# Changes to a minibinder for translation initiation factor IF-3

The target is translation initiation factor IF-3 from the Patescibacteria group, possibly a single domain of it.

Target sequence: MFRKPFGQKQNRINHWIKAPEVRVVDERGEQLGVLTITDALNLARDRGLDLVEVTDKAVPPVCKIIDFGKFQYQKEKKAKEISKTHKVEVKNIRLSFNIAKHDIEMKAAQAQKFMAKGDRVRAEIVLRGREKAFGHMAKQKLEEFKTFIKIPTIVDQPIVREPRGFYMLLSKGKKEKETND

Starting binder: SEPAIRAIRRSIRTATPDQKIKLRALLRVVEAAESEDEVAEAFDDAYNQYEDTDPEFAAIVKLVYLEVP

Backbone model:
């Protein structure tokens, strides 16, 4: 499961904060300890700023004294920086030799979700017993799987044989640009 | 990353003793970082590490990173 970067949730501000006590970080980044909500609101108001609830998971919640517009700007800027550091994972999608077309479509949709997140997909078909004699058909199933992927796709590894069957490696490609020459 | 180092050190001054230990660990990772991408990853990793087990500290990590220019 991909972890969410900072800033994906709307923050409660000022009178929308429900907790009776909050831990306050002031506008300079200094922790002021736990204050009643009334004292925290008065402090923010006296400084001409807002009280912003950073998290409601802590007890008491942590709040920041800051201009809300500045907070939103910082949050958006940093969310972009964090998204660049997403670790690429390889997700395995396994097809059985006897897989039906509808199930191929479901597996492809799953692969597409992983690829959209920036992960690579290892699509494999495992051949067991007598199925090992039907490698051509196994390759055809993997090719059919690929045709159901509706996003731009890079084939990082074409279909290759391995001891248990075949696999290929796919990742998200760039969206094709329209040319106005 | 001098600005990230300064922001962590500023936060340490008023942190609880437990938070100081964790911030110093984060500081060591940020000091070893060779790029701004590695700095961002260090903060994101720390946030995700503590989000469920120490949400108060996770919030502090988030706020420190927001202050980095």
């Amino acid at each position: 499961m991909f972890r969410k970067p900072f800033g994906q949730k709307q923050n409660r501000i000022n009178h929308w904060i429900k907790a009776p006590e909050v831990r306050v970080v002031d506008e300079r980044g200094e922790q002021l300890g736990v204050l009643t909500i009334t004292d925290a609101l008065n402090l923010a108001r006296d400084r001409g700023l807002d009280l912003v609830e950073v998290t409601d998971k802590a007890v008491p919640p942590v709040c920041k004294i800051i201009d809300f517009g500045k907070f939103q700007y910082q949050k958006e800027k940093k969310a972009k920086e964090i998204s660049k550091t997403h670790k690429v994972e390889v997700k395995n999608i396994r097809l059985s030799f006897n897989i039906a077309k509808h199930d191929i479509e479901m597996k492809a949709a799953q692969a597409q979700k992983f690829m959209a997140k920036g992960d690579r997909v290892r699509a494999e078909i495992v051949l067991r017993g007598r199925e090992k004699a039907f490698g051509h058909m196994a390759k055809q199933k993997l090719e059919e799987f690929k045709t159901f992927i509706k996003i731009p796709t890079i084939v990082d590894q074409p279909i290759v044989r391995e001891p248990r069957g075949f696999y290929m490696l796919l990742s998200k490609g760039k969206k094709e640009k329209e040319t106005n020459d | 990353s001098e600005p990230a180092i300064r922001a962590i050190r500023r936060s340490i001054r008023t942190a609880t003793p437990d938070q100081k230990i964790k911030l110093r660990a984060l500081l060591r990772v940020v000091e070893a970082a060779e790029s701004e991408d590695e700095v961002a990853e260090a903060f994101d990793d720390a946030y995700n590490q503590y989000e469920d087990t120490d949400p108060e500290f996770a919030a502090i990590v988030k706020l420190v990173y927001l202050e980095v220019p």

Nothing here was tested at the bench: the structures and all changes in binding are computed predictions.

1. What does p.Tyr47Leu + p.Glu56Asn + p.Glu67Asn do to the starting binder? Predicted binding is much weaker, so the start remains the incumbent. In helix 4, Asn56 keeps a hydrogen bond to target Arg23 but loses the salt bridge and the contact with target Val62. Asn67 gives up a salt bridge to target Lys64, while Leu47 in helix 3 gains contact with target Phe6. The lost charge pairs may matter, but this step cannot separate the mutations.

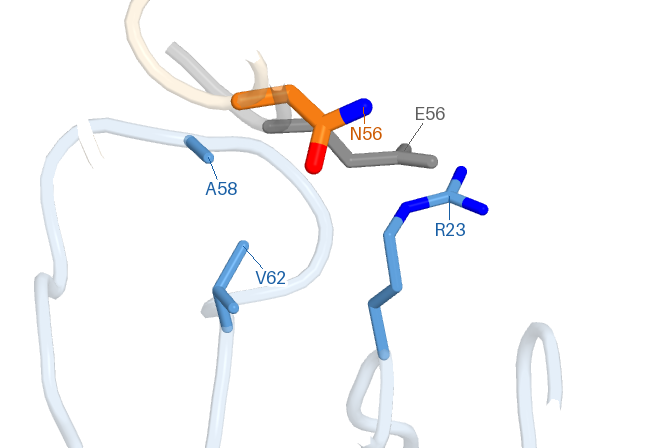
Binder p.Glu56Asn, with the old side chain gray, the new one orange, and target Arg23, Ala58 and Val62 blue. The close-ups each come from a single predicted structure, whose polar contacts are dashed; only those that persist from model to model count as bonds in the text.

2. How does p.Leu66Ile in helix 4 fare? Computed binding holds about level, and the mutation is not kept. Both side chains lie against Phe71 and Gln74 on a target helix, and isoleucine trades target Lys78 for Lys75. The site seems to accept either hydrophobic shape.

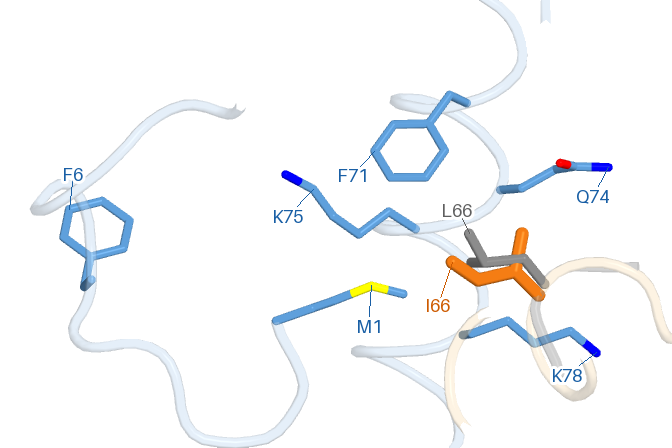
Binder p.Leu66Ile with target Phe71, Gln74, Lys75 and Lys78.

3. What happens with p.Glu56Val in helix 4? It brings a predicted gain and becomes the incumbent. Valine gives up the salt bridge to target Arg23 yet still rests against that residue and target Val62. Elsewhere, binder Asp44 picks up contacts with target Met1 and Arg3. A compact nonpolar group probably suits Val62 and the hydrocarbon stem of Arg23, so the lost charge at 56 is unlikely to explain step 1 alone.

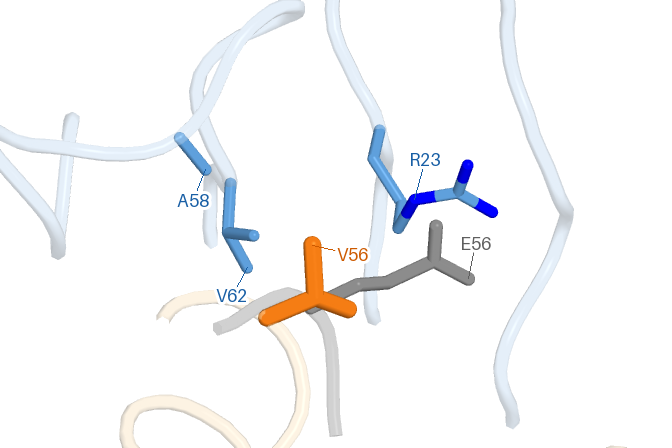
Binder p.Glu56Val with target Arg23, Ala58 and Val62.

4. What follows from p.Ile60Thr in helix 4? Computed binding goes down, and the incumbent stays. Isoleucine lies against Gln31 in a target loop, which the smaller, more polar threonine only grazes. The position appears to need enough nonpolar bulk to cover that glutamine.

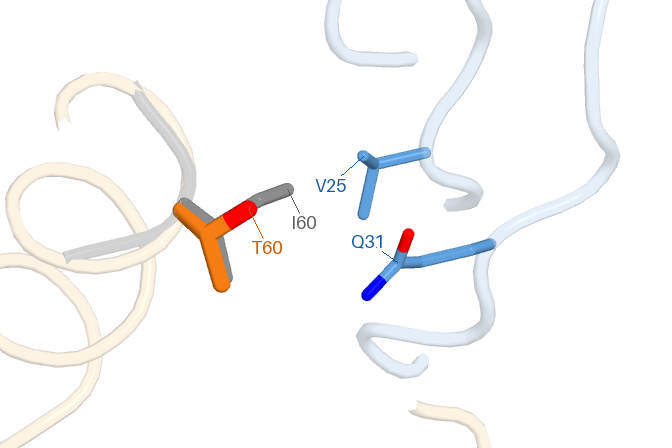
Binder p.Ile60Thr with target Val25 and Gln31.

5. What is the effect of p.Asp37Arg in helix 3? The result is a predicted loss, so Asp37 stays. Aspartate sits against target Thr85, whereas arginine only brushes Thr85, Lys87, Glu89 and Asp119, forming no salt bridge with either acid. Binder Asp44 also loses touch with target Ile82. Looser contact along this helix may be the cost.

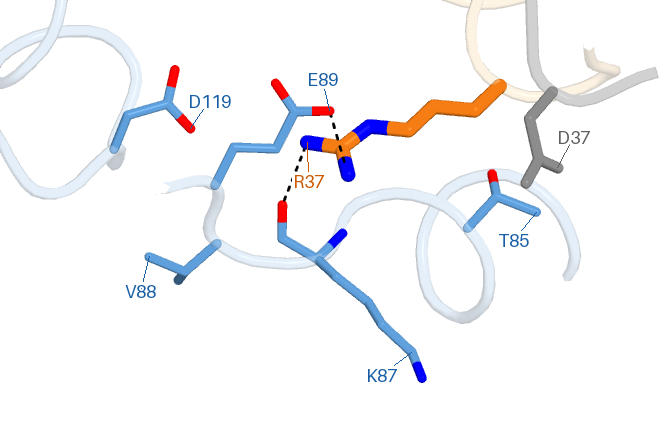
Binder p.Asp37Arg with target Thr85, Lys87, Glu89 and Asp119.

6. How does p.Thr14Ser + p.Asp37Arg + p.Lys62Phe compare with the incumbent? Predicted binding is stronger, and all three mutations are carried forward with Val56. In helix 4, Lys62 touched target Met1 and Phe2; the new phenylalanine nestles among target Pro5, Phe6, Val54, Phe71 and Lys75, a largely hydrophobic cluster well suited to a ring. Ser14 in helix 1 keeps the hydrogen bond to the backbone of target Gln31, and Arg37 now rests on target Thr85. Phe62 is a plausible source of the gain, especially as Arg37 alone was unfavorable, but it is never tried by itself.

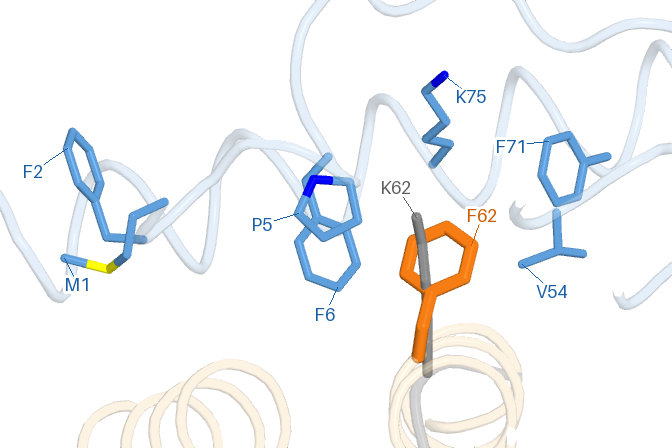
Binder p.Lys62Phe with target Pro5, Phe6, Val54, Phe71 and Lys75.

7. Where does p.Tyr47Glu + p.Phe62Ile + p.Pro69Ser lead? Computed binding drops sharply, and the incumbent stands. The binder shifts on the target. Ile62 retains only a glancing contact with target Val54, and Glu47 loses the tyrosine's contact with target Pro5. Ser69, at the binder's C-terminus, adds a backbone hydrogen bond to target Lys77, but binder Val68 loses its own to target Lys78. Removing both rings may undermine the hydrophobic contact, though the blame cannot be divided.

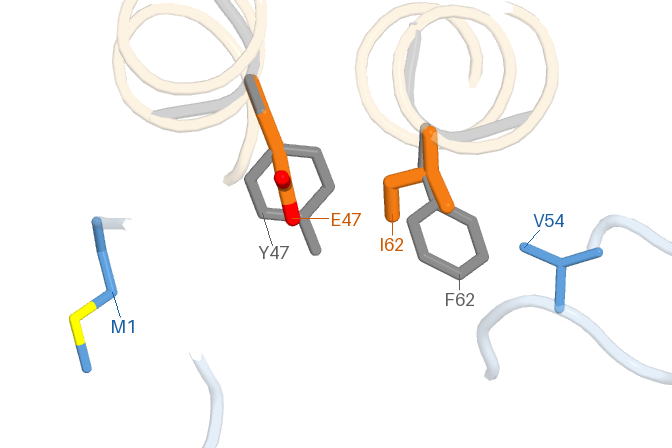
Binder p.Phe62Ile + p.Tyr47Glu with target Met1 and Val54, the old binder laid onto the new pose.

8. What comes of p.Ala40Gln in helix 3? Predicted binding is essentially unchanged, and Ala40 stays. Alanine hardly reaches target Ile82 and Thr85, while glutamine meets both and hydrogen-bonds to Thr85. The added contacts bring no evident benefit, perhaps because water would satisfy these polar groups equally well.

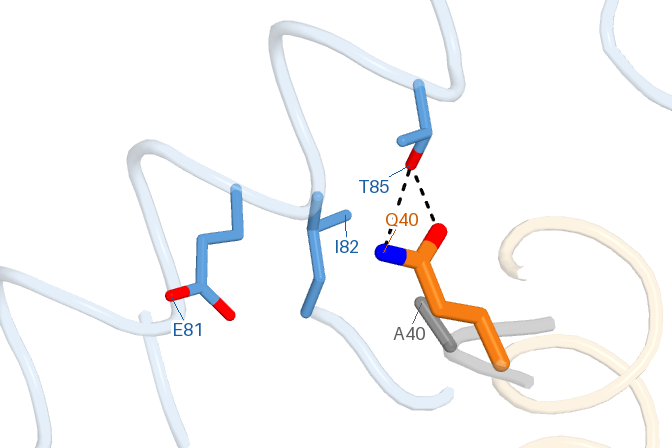
Binder p.Ala40Gln with target Glu81, Ile82 and Thr85.

9. What does p.Leu63Tyr in helix 4 do? It causes a large predicted loss and is dropped. Leucine fits against Val25, Val54 and Lys64 on the target's strands. Tyrosine loses Val54, and nearby binder Ile60 comes away from target Gln31. A rigid ring tipped with a hydroxyl is probably too large and polar for this spot.

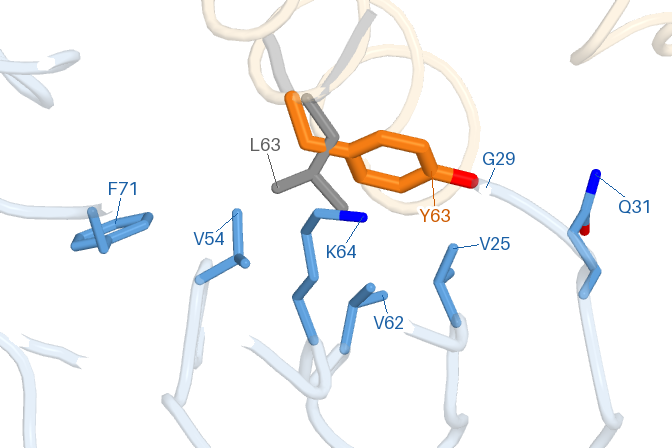
Binder p.Leu63Tyr with target Val25, Gln31, Val54 and Lys64.

10. How does the binder respond to p.Ala40Val + p.Ala58Gly + p.Ile60Leu? Computed binding scarcely moves, so the incumbent is retained. Val40 makes fuller contact with target Ile82 and Thr85, and binder position 58 in helix 4 has no lasting contact in either form. Leu60 covers target Gln31 as isoleucine does, which fits a need for nonpolar bulk there, although opposing effects could be cancelling.

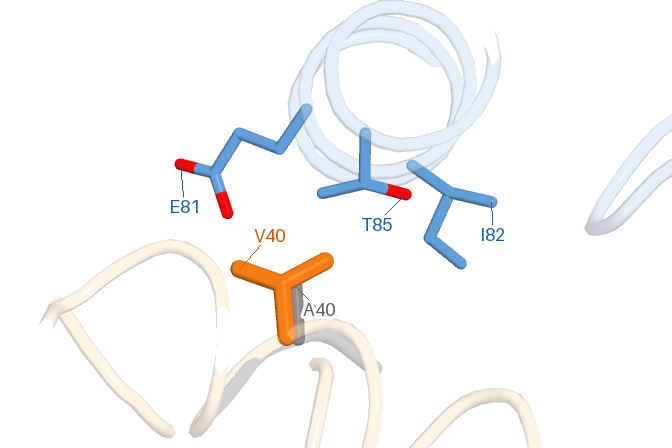
Binder p.Ala40Val with target Glu81, Ile82 and Thr85, the old binder laid onto the new pose.

11. What about p.Ala40Arg + p.Leu63Met + p.Tyr65Met? Predicted binding is weaker, and none is kept. Arg40 reaches target Ile82, and Met63 keeps leucine's partners. In helix 4, Met65 holds on to target Phe6 and Lys78 but exchanges target Ile82 for Phe2. Flexible methionines may fit less snugly than the residues they replace, but the contacts single out no cause.

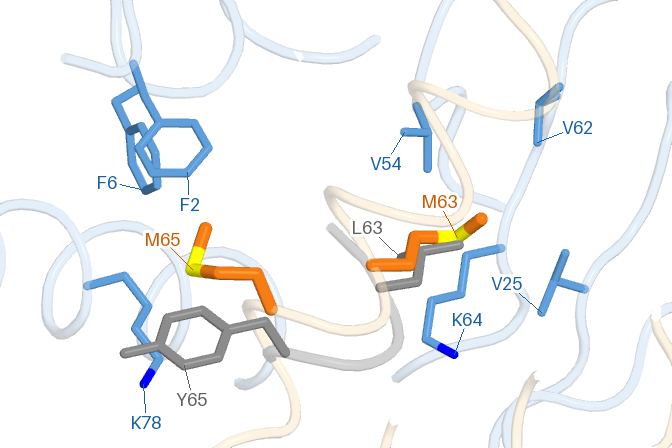
Binder p.Leu63Met + p.Tyr65Met with target Phe6, Val25, Val54, Lys64 and Lys78.

12. How does p.Leu63Phe turn out? Computed binding falls, so Leu63 remains. Phenylalanine keeps target Val25, Val54 and Lys64 and adds target Val62, so lost contacts are not the explanation. Taken with steps 9 and 11, this suggests that the site prefers leucine's particular shape, with tyrosine's hydroxyl an additional burden.

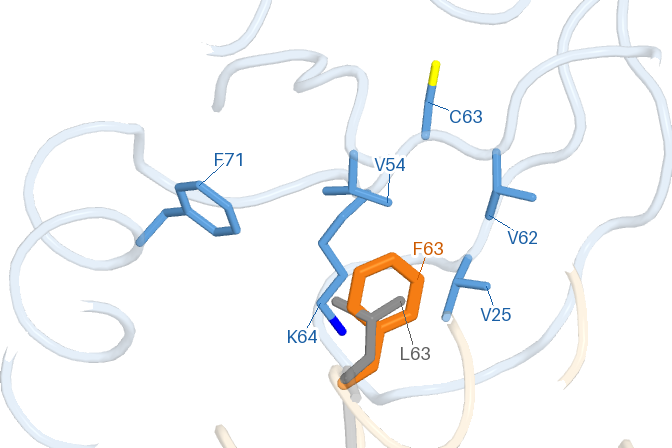
Binder p.Leu63Phe with target Val25, Val54, Val62 and Lys64.

13. What results from p.Arg13Tyr + p.Ile60Val + p.Leu66Ile? There is a predicted loss, and the incumbent holds. Binder position 13 in helix 1 has no stable contact before or after. Ile66 keeps leucine's partners, though binder Tyr65 parts from target Phe6. Val60 only skims target Gln31, as threonine did. Since Ile66 was neutral in step 2, the shorter residue at 60 is a reasonable but unproven suspect.

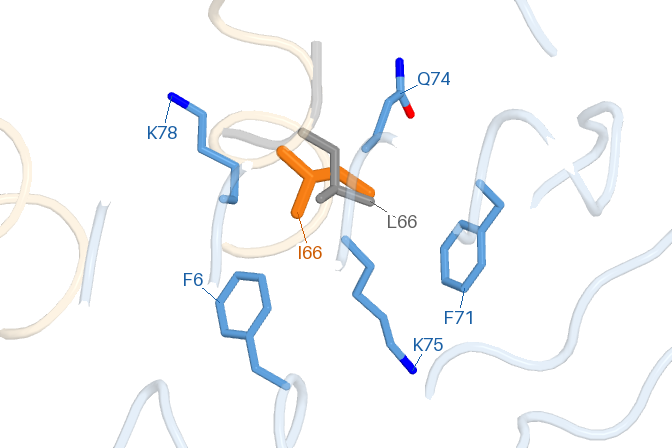
Binder p.Leu66Ile with target Phe6, Phe71, Gln74 and Lys78.

14. What does p.Glu41Ile in helix 3 change? Predicted binding stays much the same, and Glu41 is kept. Isoleucine loses the salt bridge to target Lys117 and most of the contact with target Thr85. That charge pair apparently contributes little, as is common for salt bridges exposed to water.

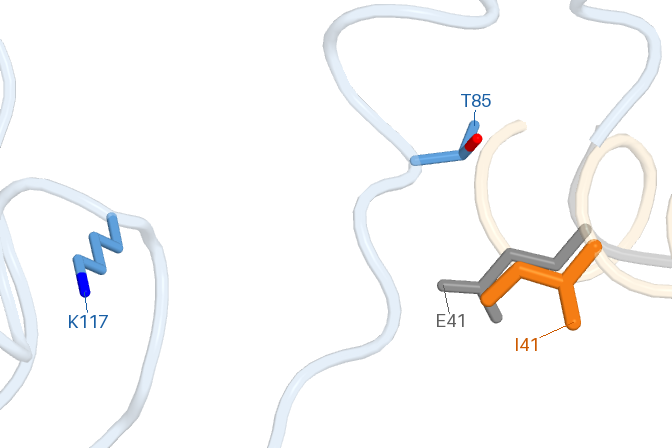
Binder p.Glu41Ile with target Thr85 and Lys117.

15. How does p.Ile60Gln compare? Computed binding goes down, leaving Ile60 in place. Glutamine makes only faint contact with target Val25 and Gln31, and binder Ser14 loses both its contact with target Glu30 and its hydrogen bond to the Gln31 backbone. Length alone seems insufficient: the side chain apparently must be nonpolar too.

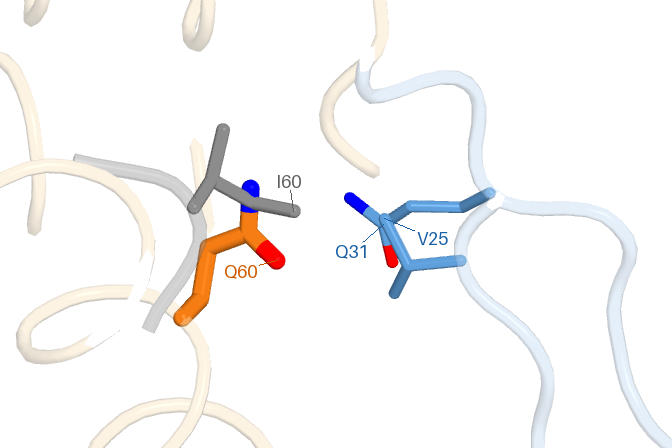
Binder p.Ile60Gln with target Val25 and Gln31.

16. What happens under p.Ser14Glu + p.Ala40Asp + p.Val68Ile? No appreciable change in binding is predicted, and the incumbent continues. Glu14 loses the hydrogen bond to target Gln31 and brings a like charge near target Glu30. Asp40 just brushes the target, and Ile68 in the binder's tail keeps the backbone hydrogen bond to target Lys78. The contacts do not explain why the change at 14 carries no visible cost.

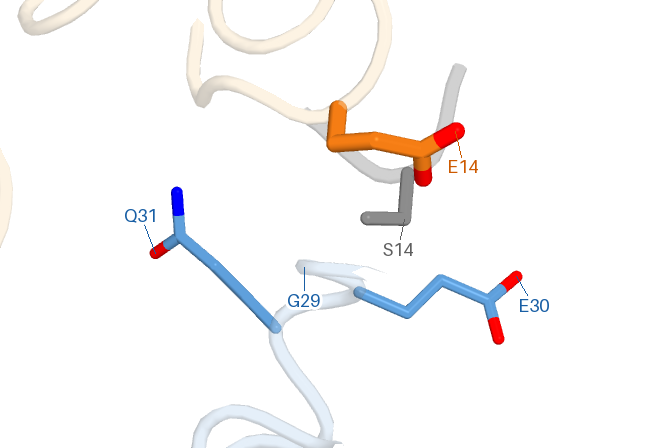
Binder p.Ser14Glu with target Gly29, Glu30 and Gln31.

17. What is the outcome of p.Asn48Glu + p.Ala59Arg + p.Phe62Val? Predicted binding is far weaker, and the set is discarded. The variant has no reliable placement on the target, so its contacts are unknown. In the incumbent, Asn48 grazes target Met1, Ala59 sits against target Val62, and Phe62 occupies the hydrophobic cluster. Arginine could crowd the first of these helix 4 sites while valine underfills the second, but neither effect is isolated.

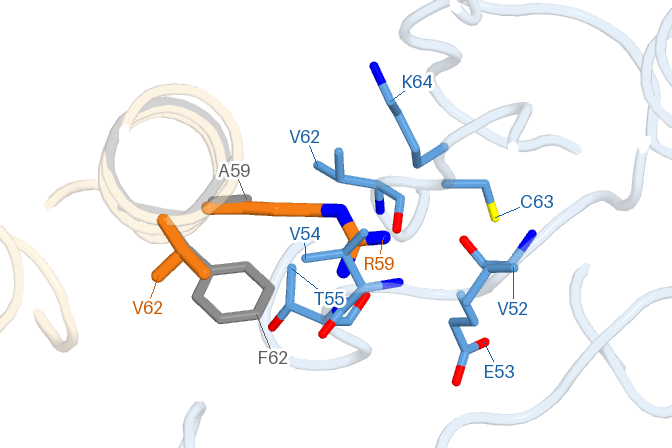
Binder p.Phe62Val + p.Ala59Arg with target Val54, Thr55 and Val62, the variant laid onto the earlier design's pose.

18. What does p.Val68Leu in the binder's tail do? Computed binding is about even with the incumbent, and the mutation is not adopted. The hydrogen bond to target Lys78 survives, as it did with isoleucine. It uses the binder's backbone, which probably explains the tolerance. Binder Pro69 gains a similar bond, while binder Phe62 loses contact with target Phe71.

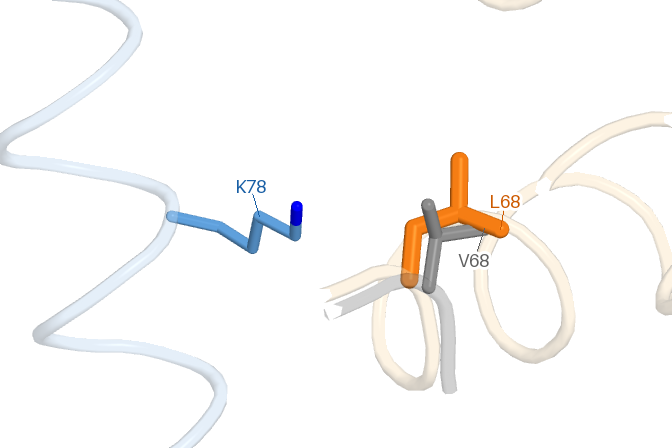
Binder p.Val68Leu with target Lys78.

The best design is the one from step 6, carrying p.Thr14Ser + p.Asp37Arg + p.Glu56Val + p.Lys62Phe. Its predicted binding is much stronger than the start's, and its interface is modelled with confidence.

Final binder: SEPAIRAIRRSIRSATPDQKIKLRALLRVVEAAESEREVAEAFDDAYNQYEDTDPVFAAIVFLVYLEVP

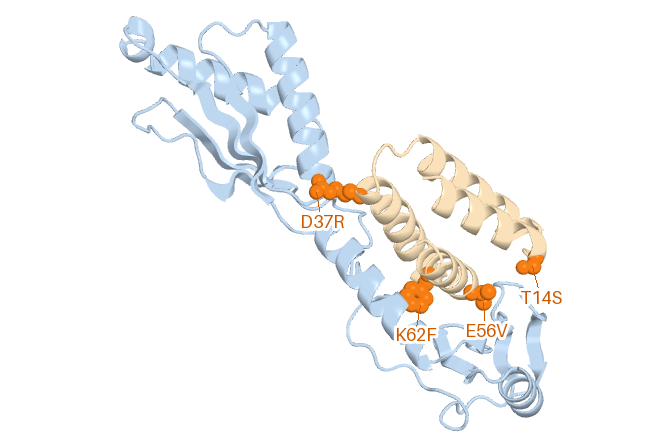
The final complex, with the target pale blue, the binder pale orange, and side chains that differ from the start as orange spheres.

The predictions favor a binder that lays a largely hydrophobic helix 4 across the target's strands and neighboring helices. They favor valine at binder position 56 against target Arg23 and Val62, isoleucine or probably leucine at 60 over target Gln31, and leucine at 63 against target Val25, Val54 and Lys64. Leucine or isoleucine serves at 66, beside target Phe71 and Gln74. Phenylalanine at 62, among target Pro5, Phe6, Val54 and Phe71, looks central, though its evidence comes only from combined mutations. The same caution applies to keeping binder Tyr47, Ala59, Tyr65 and the salt bridge from binder Glu67 to target Lys64.

The predictions argue against rings at binder position 63, short or polar residues at 60, and probably smaller aliphatic residues at 62. Arg37 is in the best design but was unfavorable alone. Positions 40, 41 and 68 appear more forgiving, and adding contacts at 40 brings no predicted gain.